An arginine on one of the target's helices sits at the heart of this site, with all three heavy-chain CDRs of an antibody Fv gathered around it. The target is a GIY-YIG domain-containing protein from Burkholderiales, possibly just one domain of it. Nothing here is measured: structures and outcomes alike are predictions.

Target sequence: MEFHLDANGTDGTRPLLYMWEIHDAQTGELRGRYVGKAVRGSRRPRNHYARNVRRLLASLPYRKCNPDGFRKVHRALATAVLKGDRITLTLLRNVGAEEDINEAERATIEATGCTLNG

Starting Fv: VH: QVQLVESGGGVVRPGRSLRLSCAASGFIVFQEGMNWVRQAPGKGLEWVAYISPFSSRIYYRDSVKGRFTISRDDSKNTLYLQMNSLRTEDTAVYYCAREDVIDLSEDLNIQIMDVWGLGTTVTVSS VL: DIVMTQSPLSLSVTPGEPASISCRSSQSLLDDDGFNLLDWYLQKPGHSPQLLIYLASNRFSGVPDRFSGSGSGTEYTLKISRVEAEDVGVYYCMQSLHYPYTFGQGTKLEIK

A model of the two together, with the target as the first chain:
């Protein structure tokens, strides 16, 4: 899965919030947005989604006991790959040690109007 | 405004064919698991067929295997059920249903049939 | 196939009174992740089915809190704390653990 990374001045080795966005290749229209958290830095969002998209497009199961359990964001990213849409990963900000990263994630999902969280 | 609208039902003699359509709006059919479920007059619900996201897996109930084919057309955002060699016991209202995924946690999710169509009636009689 | 057995098959309830519907499966519906793959549907007269409860006990969006589900393994219950006129219809349990997906026979709820 090819995507554009915007590190946005974040420290990729520290906890952070990130956002996936999909824009239509022809019109530039926003097709979907997903916000997530990375407790151990940016390596997880860089790899987790690409792996699941690759499995989905190869007709491999999500899990043995839940073979069609790919999440909404995995399915939307895989469709974007098939259509050649623009995929962007933005590292939104770092989350401080005193901040609850789960609350920061929830607040950001609400504030950005995400369509793929769920 | 997620909607499913079935069409293509009718009255036919045994041995004939029909193709049911399920037009979807508000979501991408190719991304979802889709089901056909039927209900014979005065009877309960009966699952018929399933097609997985990205068409990776297809399942049928035994009584329709080899006669029915579930498919979809991404360009029309439409699910189909091709029904061949129809029998009187295939008489029913046919519903399409979306199998949506709900994310319970980052690595944990489940699927539910959350949106159902209005149904289209198939009557097989001599 | 997993056989789903509902009881009773018919209920007549005075408005404001509780109702309880049982669903039994021929084998455990517990998956490897600890979920009970049992859903409840309502089909109102003249309408298509609508989801009420998923994973045995979770209310679907927009479902009133007078509906509750419970159970595990092979035994499941749908309860309506106070039946209203809009609750009339046929209630189905369904398992999604193994294909073919299978429904109970249905329980018809009527108002006295």
């Amino acid at each position: 899965m090819e995507f554009h990374l915007d590190a946005n001045g974040t420290d990729g080795t520290r906890p952070l919030l990130y956002m996936w966005e999909i824009h239509d290749a022809q019109t530039g229209e926003l097709r979907g947005r997903y916000v997530g958290k990375a407790v151990r830095g940016s390596r997880r969002p860089r790899n987790h989604y690409a792996r699941n998209v690759r499995r989905l497009l190869a007709s491999l199961p999500y899990r043995k006991c839940n073979p069609d359990g790919f999440r909404k964001v995995h399915r939307a990213l895989a469709t974007a790959v098939l259509k050649g849409d623009r995929i962007t990963l933005t590292l939104l900000r770092n989350v401080g040690a005193e901040e609850d990263i789960n609350e920061a994630e929830r607040a950001t999902i609400e504030a950005t109007g995400c369509t793929l969280n769920g | 405004q997620v909607q499913l609208v079935e069409s293509g039902g009718g009255v036919v003699r045994p041995g004939r064919s029909l193709r049911l359509s399920c037009a979807a709006s508000g979501f991408i059919v190719f991304q979802e698991g889709m089901n056909w479920v039927r209900q014979a007059p005065g009877k309960g619900l009966e699952w018929v067929a399933y097609i997985s996201p990205f068409s990776s897996r297809i399942y049928y109930r035994d009584s329709v295997k080899g006669r029915f084919t579930i498919s979809r057309d991404d360009s029309k955002n439409t699910l189909y059920l091709q029904m061949n060699s129809l029998r009187t016991e295939d008489t029913a209202v046919y519903y399409c249903a979306r199998e949506d995924v709900i994310d319970l946690s980052e690595d944990l999710n489940i699927q539910i049939m959350d949106v159902w169509g209005l149904g289209t009636t198939v009557t097989v009689s001599s | 196939d997993i056989v789903m057995t509902q009881s009773p098959l018919s209920l007549s309830v005075t408005p404001g009174e509780p109702a309880s519907i049982s669903c039994r499966s021929s084998q455990s519906l517990l998956d490897d992740d600890g979920f009970n793959l049992l859903d409840w549907y309502l089909q109102k007269p003249g309408h298509s089915p609508q989801l009420l409860i998923y994973l045995a006990s979770n209310r679907f969006s927009g479902v009133p809190d007078r509906f509750s589900g419970s159970g595990s393994g092979t035994e499941y219950t749908l309860k309506i704390s106070r039946v209203e006129a809009e609750d009339v219809g046929v209630y189905y349990c369904m398992q999604s653990l193994h294909y073919p997906y299978t429904f109970g026979q249905g329980t018809k709820l009527e108002i006295k």

Numbering runs sequentially along each chain, with no antibody scheme. That arginine is target R75, and beside it lies a largely hydrophobic patch formed by target L56, L57, A78, T79 and L82. CDR-H2 covers the patch and reaches target D68, while the acidic CDR-H3 faces target R44, R71 and K72. The light chain meets target R63 and C65. Each mutant is built on and compared with the parent sequence, meaning the best design so far.

The first mutant is heavy Q31Y+Y50F. Heavy Q31 lies against target R75 and T79 and hydrogen-bonds to both, using its backbone for R75. Heavy Y50 hydrogen-bonds to target D68. For binding to the target, the pair is predicted to be strongly detrimental. No reliable bound structure emerges. Phenylalanine lacks the hydroxyl for that bond and tyrosine may crowd the helix, so either change could be responsible.

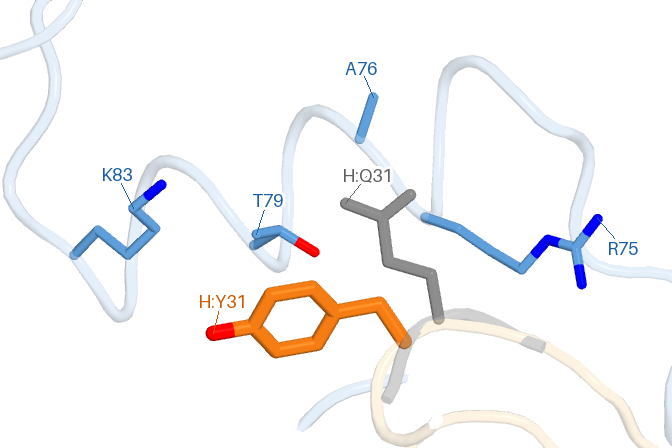
Heavy Q31Y near target R75, A76, T79 and K83, with the old side chain gray, the new one orange and target residues blue. The close-ups each come from a single predicted structure, whose polar contacts are dashed; the text follows the consensus of the predictions, so the two can differ.

Heavy D100N+I102V alters an aspartate that forms a salt bridge with target K72 and an isoleucine that grazes target G118. This mutant is classed as roughly neutral for predicted affinity, and the parent sequence stays. Heavy N100 hardly reaches the lysine, heavy V102 remains peripheral, and heavy Q111 loses its bond to the target D68 backbone. The salt bridge looks dispensable here.

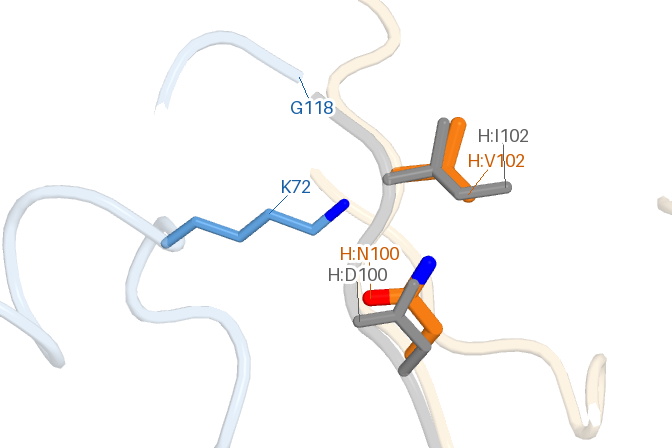
Heavy D100N+I102V with target K72 and G118.

Heavy Q31E+L108I changes the glutamine against target R75 and T79, along with a leucine that brushes target R63. With these changes, the modelled complex seems more tightly bound, and this becomes the parent sequence. Heavy E31 keeps the glutamine's hydrogen bonds, heavy I108 skims target R71, and heavy S105 gains a backbone bond to that arginine. A negative charge near target R75 plausibly helps, but neither change is tested alone.

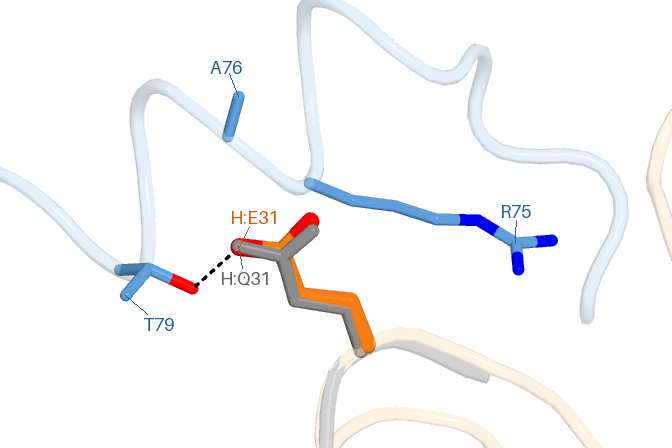
Heavy Q31E beside target R75, A76 and T79.

Heavy D100N, on its own, removes the charge that pairs with target K72. Relative to the parent sequence, it is expected to bind about the same, and it is not kept. The asparagine hydrogen-bonds to the lysine, and heavy Y50 settles against target D68. A neutral polar group of similar size apparently serves this position adequately.

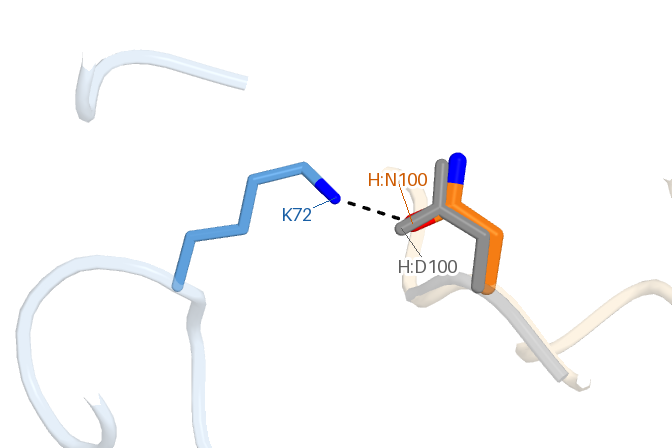
Heavy D100N and target K72.

Heavy G33F puts an aromatic ring on a glycine that only just reaches target R75. In the predictions, this mutant underperforms the parent sequence by a wide margin. Its placement on the target is uncertain. There may be no room for the ring, or CDR-H1 may need a backbone shape that glycine allows.

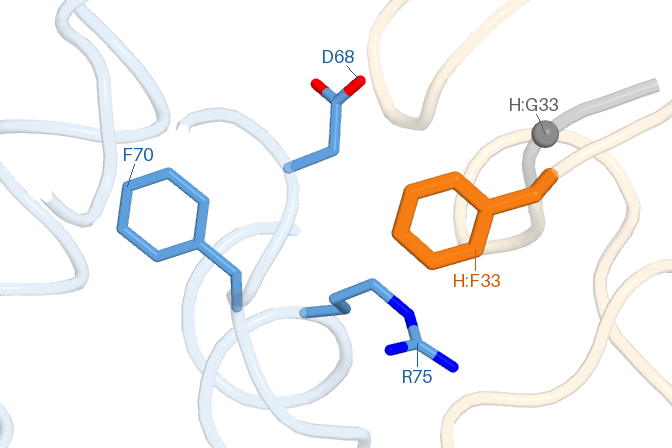
Heavy G33F with target D68, F70 and R75.

Heavy F54G+R57Y alters CDR-H2. Heavy F54 covers the hydrophobic patch and leans on target R75, while heavy R57 pairs with target D68 and bonds to the backbone of target P67. With these changes, the predicted association deteriorates sharply. The new contacts cannot be assigned with confidence. Glycine would leave the patch bare and tyrosine cannot replace a positive charge, so both are plausible causes.

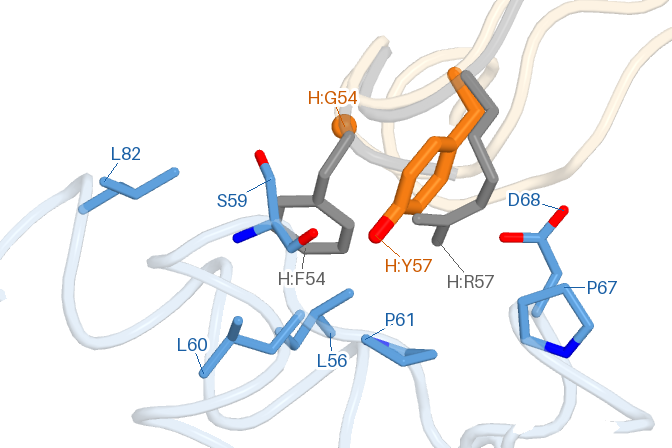
Heavy F54G+R57Y laid onto the parent sequence's pose, with target L56, S59, P67, D68 and L82.

Heavy Y50R+F54L replaces the tyrosine bonded to target D68 and the ring spanning the patch. The computed effect on binding is severely detrimental. Heavy R50 does form a salt bridge with target D68, but heavy L54 reaches only target L56. Although heavy F30 and E31 gain packing along the helix, heavy P53 comes off target D68, heavy R57 loses its bond to target P67, and heavy D100 loses its salt bridge. The new charge pair probably cannot offset a poorly covered patch.

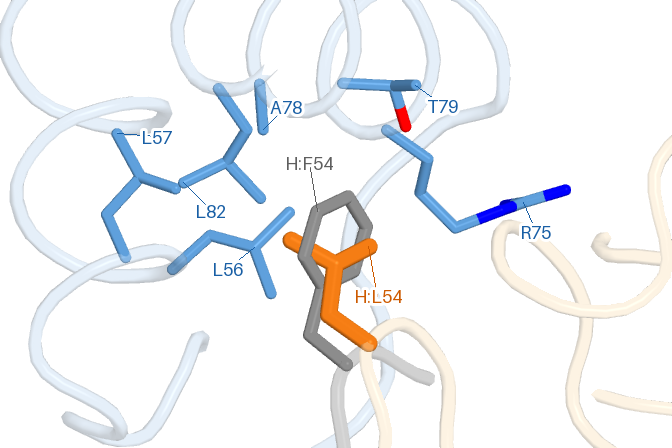
Heavy F54L among target L56, L57, R75, A78, T79 and L82.

Heavy D103E lengthens an acid that forms a salt bridge with target R71 and rests against target G118. Its predicted classification is about affinity-neutral, so the aspartate stays. The glutamate keeps the bridge but gives up the packing on target G118, and heavy D107 gains a backbone bond to target Y62. The flexible arginine can presumably meet an acid of either length.

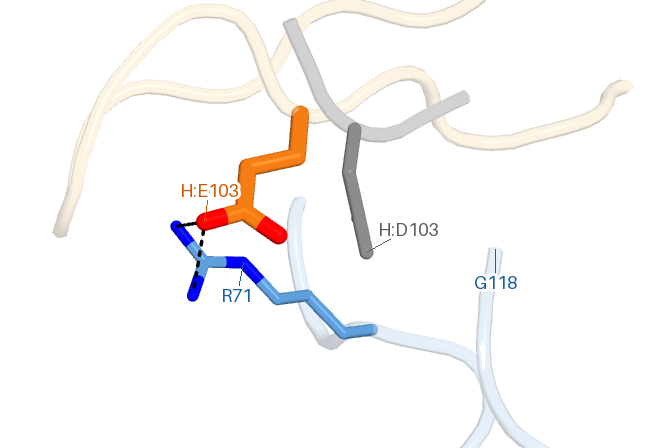
Heavy D103E with target R71 and G118.

Heavy E31Y+D103N replaces the glutamate against target R75 and T79 and the aspartate paired with target R71. With both changes, the complex seems far more loosely bound in the model. There is no dependable pose to inspect. Removing acids from a basic site could hurt, as could the ring at heavy position 31, and this mutant cannot separate those effects.

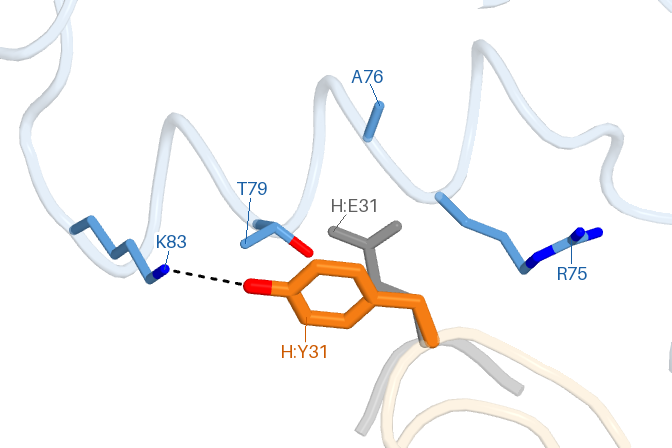
Heavy E31Y near target R75, A76, T79 and K83.

Heavy F54L+D103N changes the ring on the hydrophobic patch and the acid at target R71. Relative to the parent sequence, it is predicted to bind much worse. Heavy L54 again touches only target L56, and heavy N103 lies against target R71 without a salt bridge. Despite some new packing elsewhere, CDR-H3 loses further contacts with target R71, K72 and R75. Leucine's limited coverage is a likely contributor, though the missing charge may add to it.

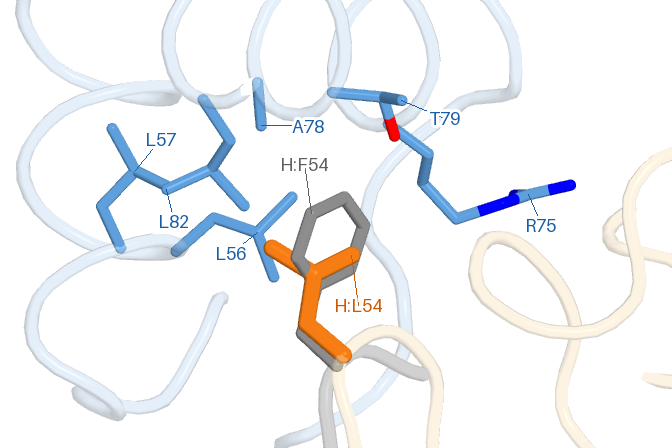
Heavy F54L with target L56, L57, R75, A78, T79 and L82.

Heavy F54W+E106D enlarges that same ring and shortens a glutamate whose backbone bonds to target R71. The mutant's computed standing is far below that of the parent sequence. No trustworthy complex is available to explain why. Tryptophan may be too large for a surface that fits phenylalanine, but an effect of the shorter acid cannot be excluded.

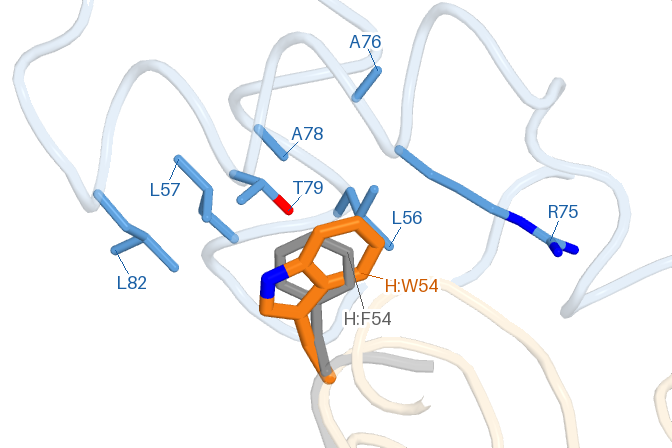
Heavy F54W among target L56, L57, R75, A78, T79 and L82.

Heavy I28E+E32D changes an isoleucine with no lasting target contact and a glutamate that forms a salt bridge with target R75. Here the modelled association with the target deteriorates greatly. Yet heavy D32 still makes the bridge, and heavy E28 still has no steady partner, so the contacts do not explain the result. A disturbed CDR-H1 shape is one possibility.

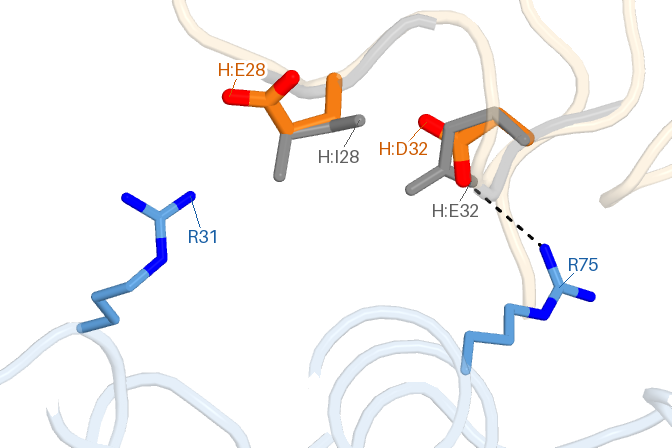
Heavy I28E+E32D with target R31 and R75.

Heavy S52V + light D33W involves both chains. Heavy S52 sits at the fringe of target D68, and light D33 pairs with target R63. For target binding, the combination is predicted to be highly detrimental. The bound arrangement is unresolved. Tryptophan cannot keep the salt bridge, and branched, nonpolar valine may sit badly beside an aspartate; either might account for the loss.

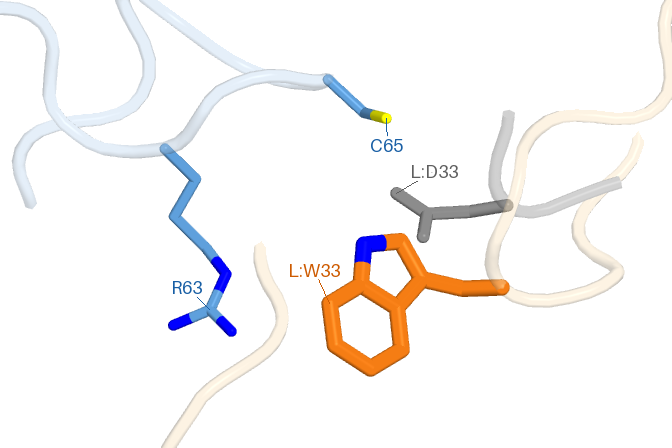
Light D33W beside target R63 and C65.

Heavy E31Y+S52K replaces the glutamate on target R75 and T79 and the small serine near target D68. The prediction classes it as strongly affinity-reducing. Lysine near an aspartate sounds attractive, but no convincing pose shows them pairing. Since the other mutants with heavy Y31 also fare badly, this says little about the lysine itself.

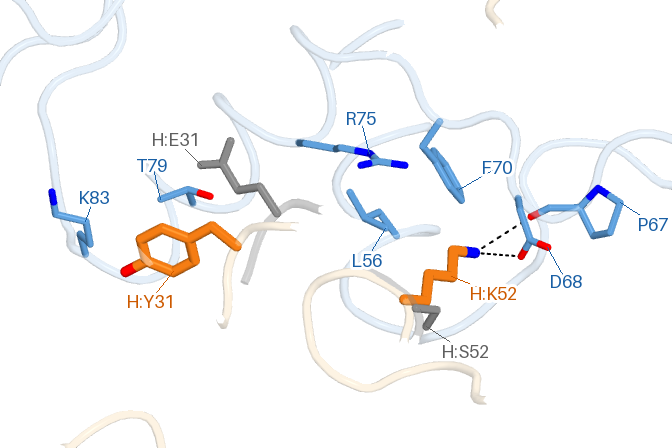
Heavy E31Y+S52K with target L56, D68, F70, R75 and T79.

Heavy D107Y+I108V changes neighbours in CDR-H3. In the parent sequence, heavy D107 has only glancing contact with target Y62, R63 and R71, and heavy I108 with target R71. The modelled complex seems about as tightly bound, and neither change is kept. Heavy Y107 makes a backbone bond to target R63, heavy V108 stays marginal, heavy R57 gains packing on target D68, and heavy N109 loses its bond to target Y62. These side chains probably have room to vary.

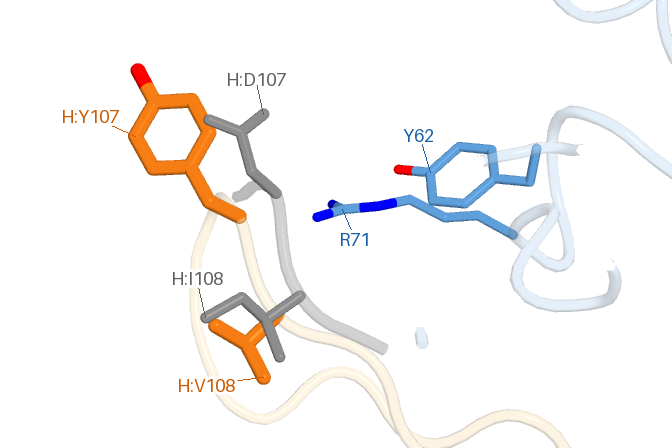
Heavy D107Y+I108V near target Y62 and R71.

Heavy E31F changes only the glutamate that rests on target R75 and hydrogen-bonds to target T79. Compared with the parent sequence, it is expected to bind far worse. It yields no reliable pose, but this time the loss belongs to a single change. Together with the tyrosine mutants, it suggests that this spot suits a slim, flexible polar side chain much better than a ring.

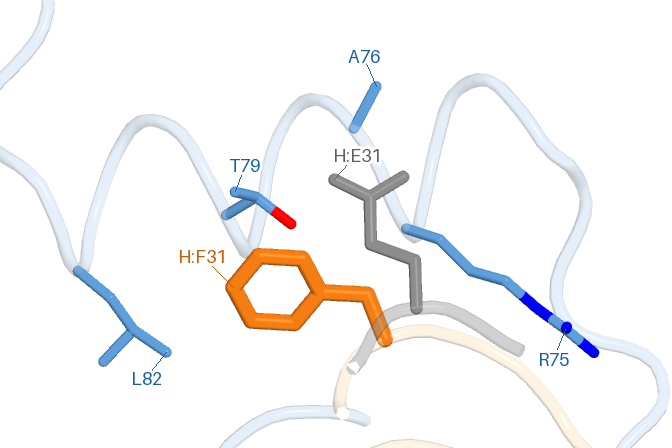
Heavy E31F beside target R75, A76, T79 and L82.

Heavy N109T changes an asparagine that hydrogen-bonds to target Y62 and the backbone of target G69, while its own backbone bonds to target N66. This mutant is predicted to outperform the parent sequence and is kept. Threonine gives up the bond to target Y62, retains the others and adds a side-chain bond to target N66. Nearby, the heavy D107 backbone picks up target Y62, heavy R57 packs against target D68, and heavy S105 and E106 lose their backbone bonds to target R71. A short hydroxyl side chain may simply fit this target loop more closely.

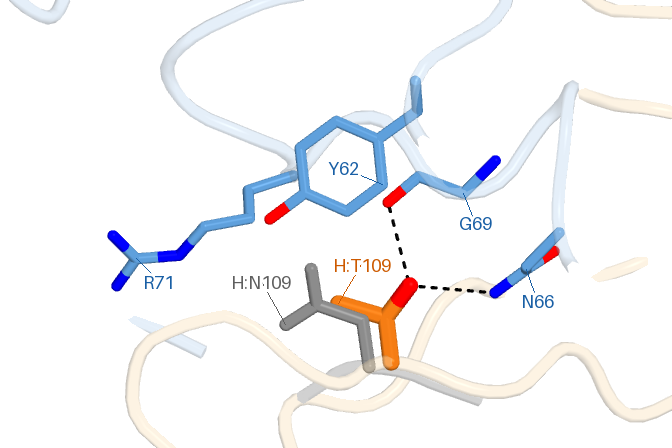
Heavy N109T with target Y62, N66, G69 and R71.

The best design overall carries heavy Q31E+L108I+N109T. It is predicted to bind far better than the starting Fv, and its interface is modelled with confidence.

Final Fv: VH: QVQLVESGGGVVRPGRSLRLSCAASGFIVFEEGMNWVRQAPGKGLEWVAYISPFSSRIYYRDSVKGRFTISRDDSKNTLYLQMNSLRTEDTAVYYCAREDVIDLSEDITIQIMDVWGLGTTVTVSS VL: DIVMTQSPLSLSVTPGEPASISCRSSQSLLDDDGFNLLDWYLQKPGHSPQLLIYLASNRFSGVPDRFSGSGSGTEYTLKISRVEAEDVGVYYCMQSLHYPYTFGQGTKLEIK

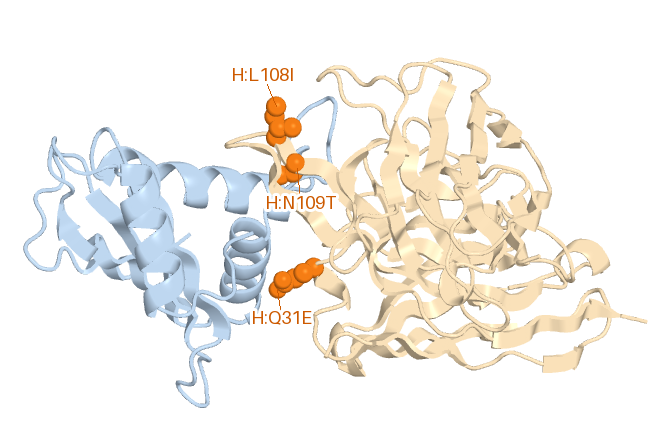
The whole final complex, with the target pale blue, the binder pale orange and the side chains that differ from the start as orange spheres.

So what does this target want? Around target R75, the predictions favor glutamates at heavy 31 and 32, the first hydrogen-bonding to target T79 and the second pairing with the arginine. They favor phenylalanine at heavy 54 to span the hydrophobic patch. Every mutant with glycine, leucine or tryptophan there does far worse, although each also carries another change.

Along the target loop from N66 to G69, the favored design offers polar partners: tyrosine at heavy 50 and arginine at heavy 57 for target D68, and threonine at heavy 109, the only improvement traced to a single change. At heavy 103, either acid serves target R71. There is more freedom at heavy 100, where asparagine can stand in for aspartate, and at heavy 102, 107 and 108, whose side chains are only lightly engaged.

The predictions argue most clearly against aromatic rings at heavy 31 and 33. With less certainty, because those changes come in pairs, they also discourage shortening heavy E32, making heavy I28 acidic, enlarging heavy S52 or giving up the salt bridge between light D33 and target R63.